# Designing a minibinder for mouse alpha-2-HS-glycoprotein

The target is a cystatin fetuin-A-type domain of mouse alpha-2-HS-glycoprotein.

Target sequence: KLCPRCPLLTPFNDTNVVHTVNTALAAFNTQNNGTYFKLVEISRAQNVPLPVSTLVEFVIAATDCTAKEVTDPAKCNLLAEKQHGFCKANLMHNLGGEEVSVACKLF

Starting binder: QKLSAKERKEALKNFDKIAEKVREKVGPSGKVTIEYGDYEYDFEANYFENEDGSEYFEFRLRLKKKEHN

Computed backbone of the complex, before any changes:
């Protein structure tokens, strides 16, 4: 039974989902010239057929590293009273490439 | 055109190499287009702070493999 407008739940290890999150975090930490943020969890992921895209909602949090100075993200620890962010990202394909759009709100 | 998993990893690795240049040109808000390796990066970002102290970030990163025909 086809439902072209229904959300398609996607495993959080889906390659488009992982790529969306990785791209979003790289761009966020480049734009944010302050504290380095890491992924806390993915809260929702959907592949959408019309228009073809991947939607991901996820939580990020501040670490003890500075974004400009980080060399090994694995050594950055989440802070005890950490600033959190909630992000919504959308991966779309276009002429010869792809585009990730993200909106994040920090608390 | 859809980028392969290998192309995606390569493109993000390259993005890390140009991040300082991107940051210099964009800061918290602005836009830049940079070519590095086989890829073109189009980054647009907006930032603002709400009255309650919360911060809002919007950005778009378009990643395109350059054609060589």
């Amino acid at each position: 039974k086809l439902c072209p407008r229904c959300p398609l739940l996607t495993p959080f290890n889906d390659t488009n989902v992982v790529h969306t999150v990785n791209t979003a975090l790289a761009a966020f930490n480049t734009q944010n010239n302050g504290t380095y943020f890491k992924l806390v969890e993915i809260s929702r992921a959907q592949n959408v057929p019309l228009p073809v895209s991947t939607l991901v909602e996820f939580v990020i949090a501040a670490t003890d590293c500075t974004a400009k100075e980080v060399t090994d993200p694995a050594k950055c620890n989440l802070l005890a009273e950490k600033q959190h962010g909630f992000c919504k990202a959308n991966l779309m394909h276009n002429l010869g490439g792809e585009e990730v759009s993200v909106a994040c709100k920090l608390f | 055109q859809k980028l392969s998993a290998k192309e995606r990893k390569e493109a993000l690795k390259n993005f890390d190499k140009i991040a300082e240049k991107v940051r210099e040109k964009v800061g918290p808000s602005g836009k830049v287009t940079i070519e590095y390796g086989d890829y073109e990066y189009d980054f647009e970002a907006n930032y603002f702070e709400n009255e309650d102290g919360s911060e809002y970030f919007e950005f778009r990163l378009r990643l395109k493999k350059k054609e060589h025909n």

All structures and binding outcomes here are computed, and confirming them would take experiments.

## Design 1

Q: Is the A19N, F57R, F59M, K64D variant an improvement over the starting binder, our first reference?

A: No, it is predicted to be on par, so the reference stays. R57 keeps phenylalanine's contacts with target F28, Q31 and L106 and adds a hydrogen bond to N32, while M59 covers the same patch as before. Long side chains may be able to replace these rings.

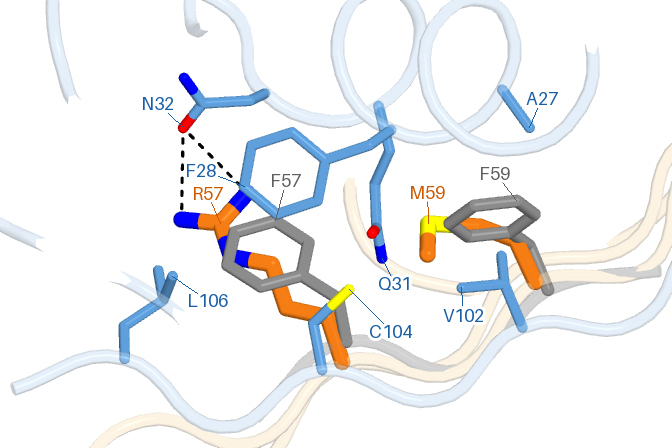
F57R and F59M near target F28 and Q31, with old side chains gray, new ones orange and target residues blue. Dashes in these pictures mark polar contacts in a single prediction; only those that persist from model to model count as bonds in the text.

## Design 2

Q: Do K2N, R60K and L61V strengthen binding?

A: No, predicted binding stays about the same, and the edits are dropped. N2 gains a hydrogen bond to target H93, but K60 trades a salt bridge with target E99 for contact with S101. These changes may cancel.

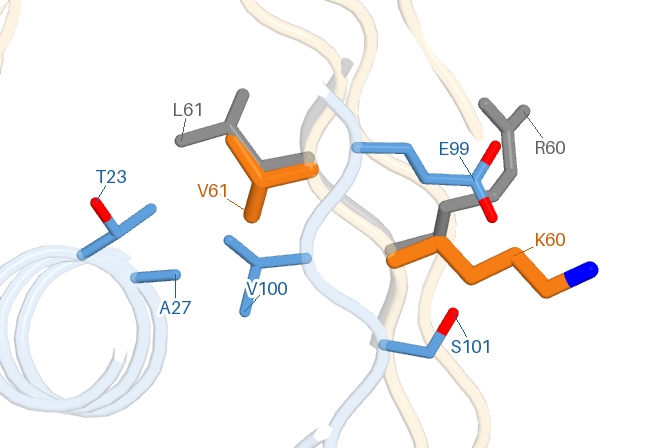
L61V and R60K beside target T23, E99 and S101.

## Design 3

Q: Suppose I order the E20W, S54W, E58G, K64F variant. Should it bind better or worse than the reference?

A: Worse; predicted binding drops. W54 settles against target C104 and K105, but the binder's helix loses contacts with target N22, A26 and T30. Glycine may also destabilize the binder's third strand, which pairs with the target's sheet.

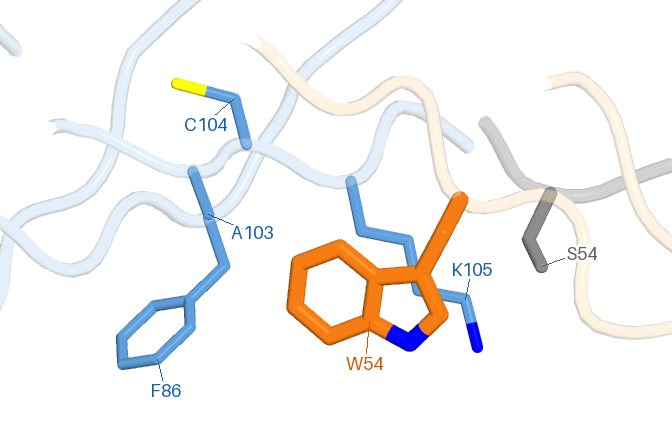
S54W near target C104 and K105, with the old binder laid onto the new pose.

## Design 4

Q: With K2Y, E20N, F59S and K64F, does the binder still hold on as well?

A: Yes, and it is predicted to do even better, becoming the reference. In the N-terminal loop, Y2 spans target H93 and N94, where lysine reached only H93. N20, on the helix, hydrogen-bonds to the backbone of target K68. S59 gives up the ring's packing but stays paired with target V102. No single edit can take the credit.

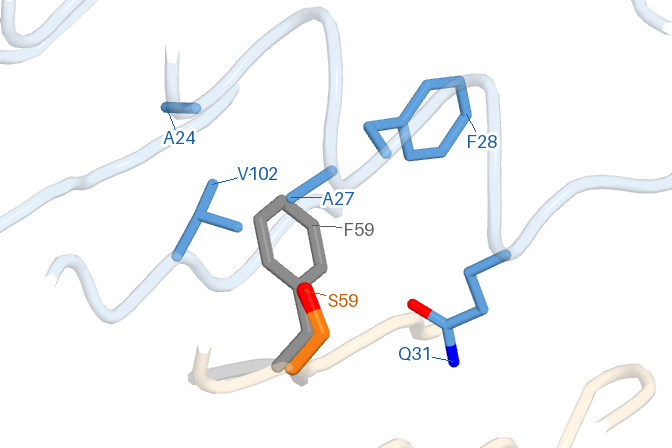
F59S facing target A27, F28, Q31 and V102.

## Design 5

Q: Is binding lost with Q1V, L3I, N20W and F43T?

A: Yes, predicted binding declines sharply. The binder's first three residues let go of target H93 through G97. W20 touches target K68 without asparagine's hydrogen bond, and T43, on the second strand, loses the ring's contacts with target A27 and Q31. The damage is probably shared.

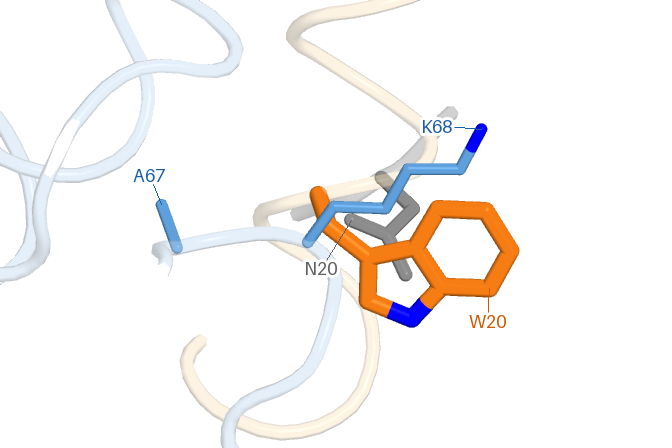
N20W beside target A67 and K68.

## Design 6

Q: Is the Y2N, R8L, F57S variant an improvement over the reference?

A: No, it is a large predicted step backward. S57 still touches target F28 but seems too short for Q31, N32 and L106. On the helix, L8 cannot make arginine's hydrogen bond to target N16, and in the loop N2 loses target N94.

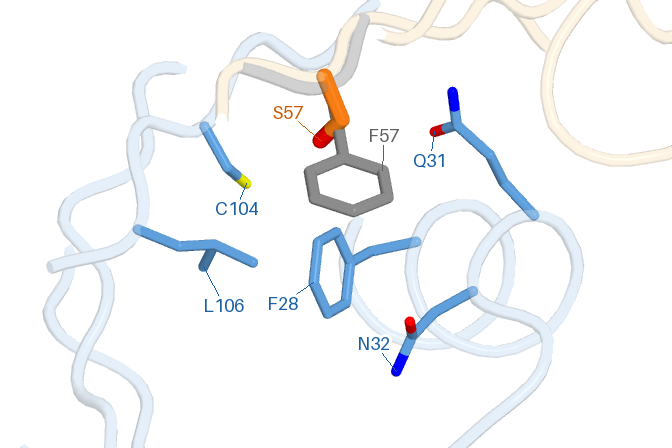
F57S among target F28, Q31, N32 and L106.

## Design 7

Q: Do Y2G, N20D, F43L and F57M strengthen binding?

A: No, modelled binding gets weaker. Three aromatic rings go at once: G2 only grazes target H93 and N94, L43 hardly reaches target A27, and M57 loses target L106. D20 also lacks the hydrogen bond to target K68.

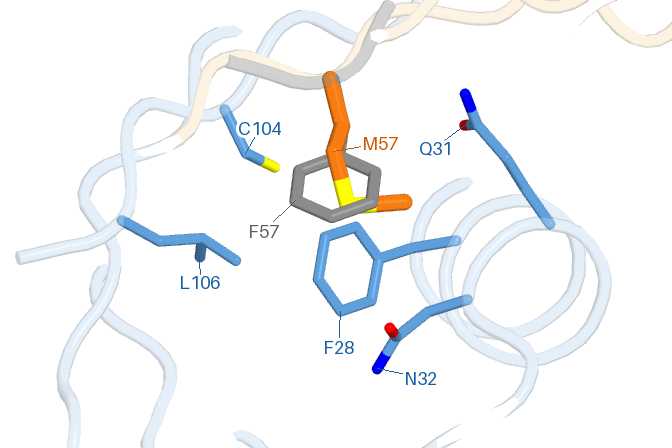
F57M near target F28, Q31 and L106.

## Design 8

Q: If I order the R8S, P28K, F64T variant, should I expect better or worse binding?

A: Better; predicted binding improves slightly, and this becomes the reference. S8 hydrogen-bonds to target E98, whereas arginine bonded to N16. K28 keeps the backbone bond to target Q31, and T64 mostly withdraws from target G97. Binder Y2 now also reaches target V52, which may help.

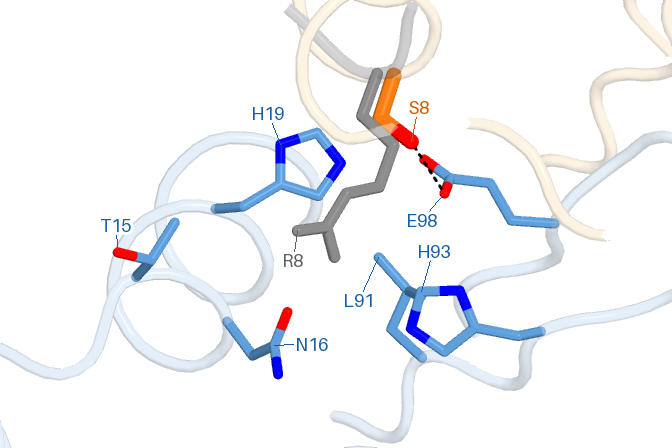
R8S near target N16, H19 and E98.

## Design 9

Q: Does the Y2K, R23K, F43Y, E58F variant hold the target as well as before?

A: No, it is predicted to hold on less well. K2 loses target V52, N94 and L95. On the helix, K23 lacks arginine's bond to the target N29 backbone and its contact with A67. New hydrogen bonds from Y43 to target A27 and Q31 apparently do not compensate.

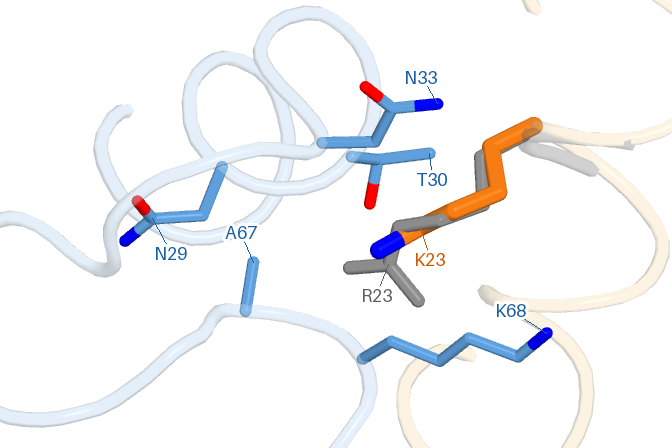
R23K beside target N29, T30, N33 and A67.

## Design 10

Q: Is binding lost with Y2S, E58Y, L61Y and L63N?

A: No, it is preserved in the prediction, and the reference stands. S2 retains only target H93, but Y58 adds target S101 and Y61 reaches target T23. Gains along the strand may offset the loss in the loop.

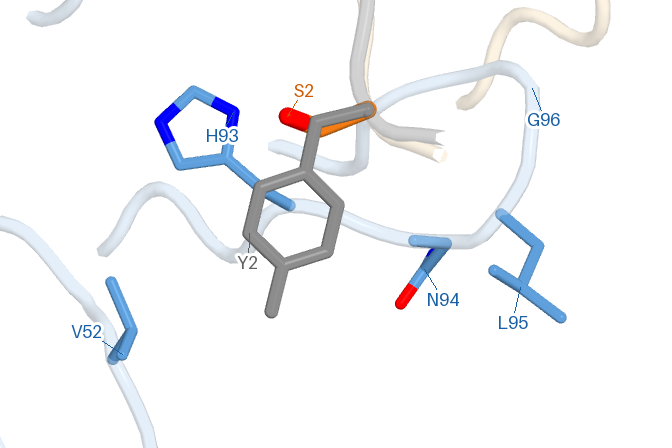
Y2S near target V52, H93 and N94.

## Design 11

Q: Is the A5E, V22I, Y56I variant an improvement?

A: No, it is computed to be on par and is set aside. E5 reaches target T15, I56 rests on target K105, which tyrosine only brushed, and I22 meets target T30 as valine did. Extra contacts need not bring a gain.

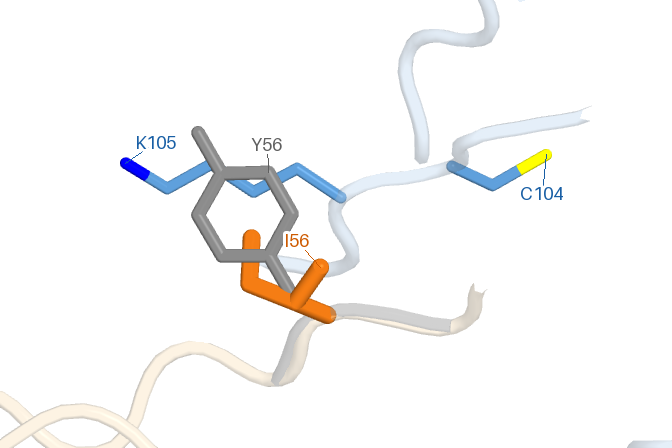
Y56I beside target C104 and K105.

## Design 12

Q: Do S8R, V22I and K28P strengthen binding?

A: No, predicted binding weakens. R8 bonds to target N16 and forms a salt bridge with E98, while the other edits keep their contacts. These local changes do not explain the decline, though binder Y2 slipping off target V52 and N94 might.

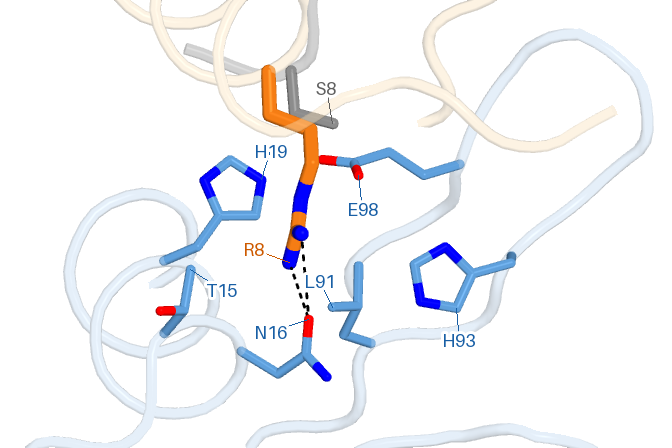
S8R among target N16, H19 and E98.

## Design 13

Q: I am considering the Y2F, L3F, A19Q, L63I variant. Does it bind better or worse?

A: Worse; computed binding drops, although Q19 adds hydrogen bonds to target A26 and T30. F2 loses target L95, I63 loses packing against target E98, and F3 matches leucine's contacts. Such small differences leave the cause unclear.

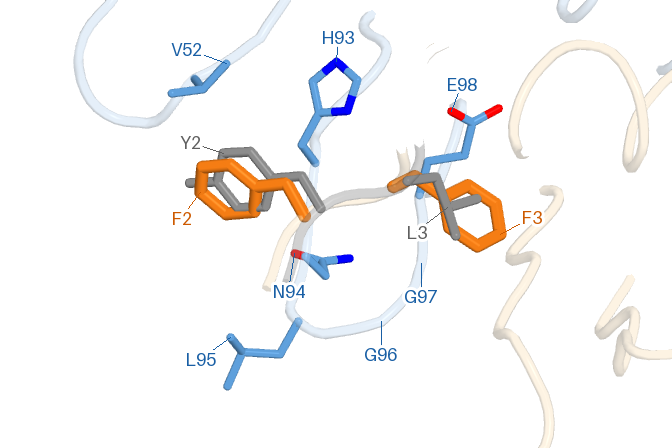
Y2F and L3F along target V52 and H93 through E98.

## Design 14

Q: With Y2Q, F15Y, A45T and S59I, does the binder hold on as well as before?

A: No, its predicted hold is weaker. I59 gains target A27 and F28, and Y15 hydrogen-bonds to target T30. However, T45 leaves target Q31 and Q2 keeps only target H93, losses that may outweigh the gains.

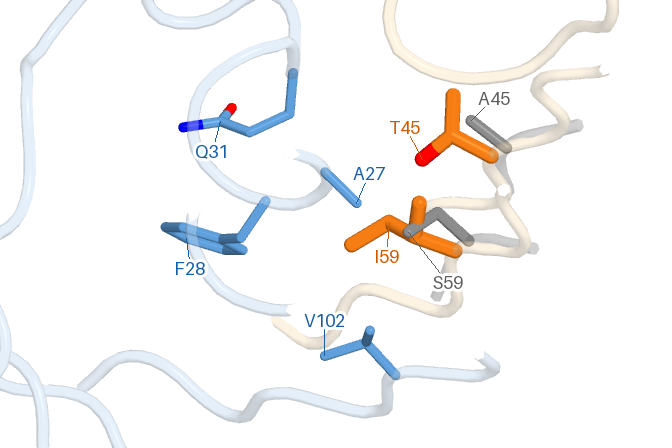
S59I and A45T near target A27, F28 and Q31.

## Design 15

Q: Is binding lost with S8R, D16R, Y56I and L63I?

A: No, a slight gain is predicted, making this the reference. R8 bonds to target N16, and this time binder Y2 keeps target V52 and N94. I56 lies against target K105, R16 only skims target N22, and I63 stays paired with target E98. Three of these edits also appear in tied or poorer designs, so context seems to matter.

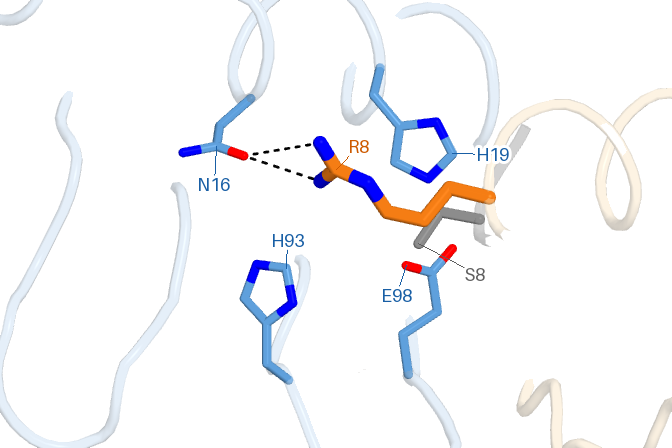
S8R beside target N16, H19, H93 and E98.

## Design 16

Q: Is the Y2K, R8L, I56Y variant an improvement over the reference?

A: No, it is a predicted step backward. K2 gives up target V52 and N94, L8 loses the hydrogen bond to target N16, and Y56 touches target A103 instead of K105. Binder L3 also leaves target G96 and E98, suggesting a looser N-terminal loop.

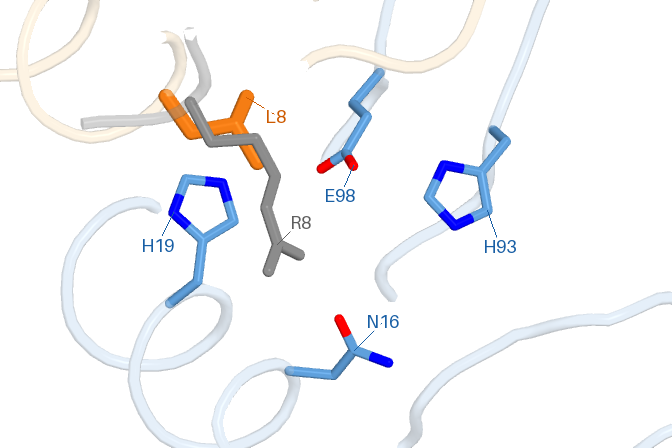
R8L near target N16, H19 and E98.

## What the predictions favor

Design 15 ranks best overall, carrying forward designs 4 and 8 with arginine restored at position 8. Its interface is confidently modelled, and its predicted binding is far better than the starting binder's.

Final binder: QYLSAKERKEALKNFRKIANKVREKVGKSGKVTIEYGDYEYDFEANYFENEDGSEIFESRLRITKKEHN

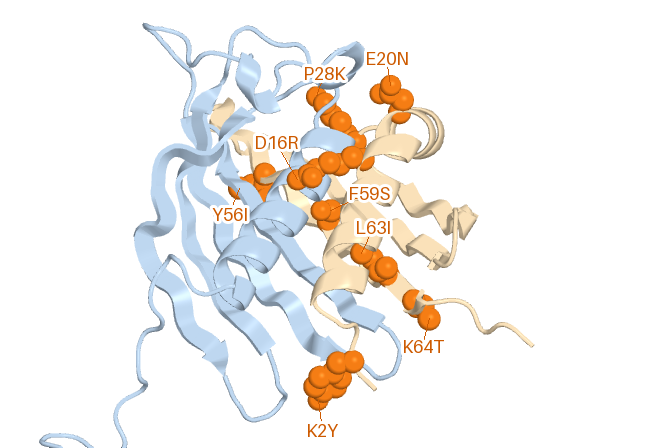
The final complex, with the target pale blue, the binder pale orange and side chains that differ from the start as orange spheres.

The predictions favor a binder whose third strand pairs, through alternating residues from 55 to 65, with the target backbone from L106 to G96. Side chains there have some freedom, and serine suffices at 59. Position 57 seems to need reach across target F28, Q31 and L106: phenylalanine and arginine provide it, while serine and methionine appear only in poorer designs.

Against the target's helix, the favored binder places F15, F43 and a small A45, with R23 and N20 hydrogen-bonding to the target backbone around N29 and K68. In the N-terminal loop, it spreads Y2 over target V52, H93 and N94, with L3 alongside. Position 8 appears to suit a hydrogen-bonding residue, arginine or serine.

The predictions discourage leucine at binder position 8, replacing F43, and replacing Y2, whose loss is tolerated only once, alongside added strand contacts. Because every design combines edits, each of these preferences remains an inference.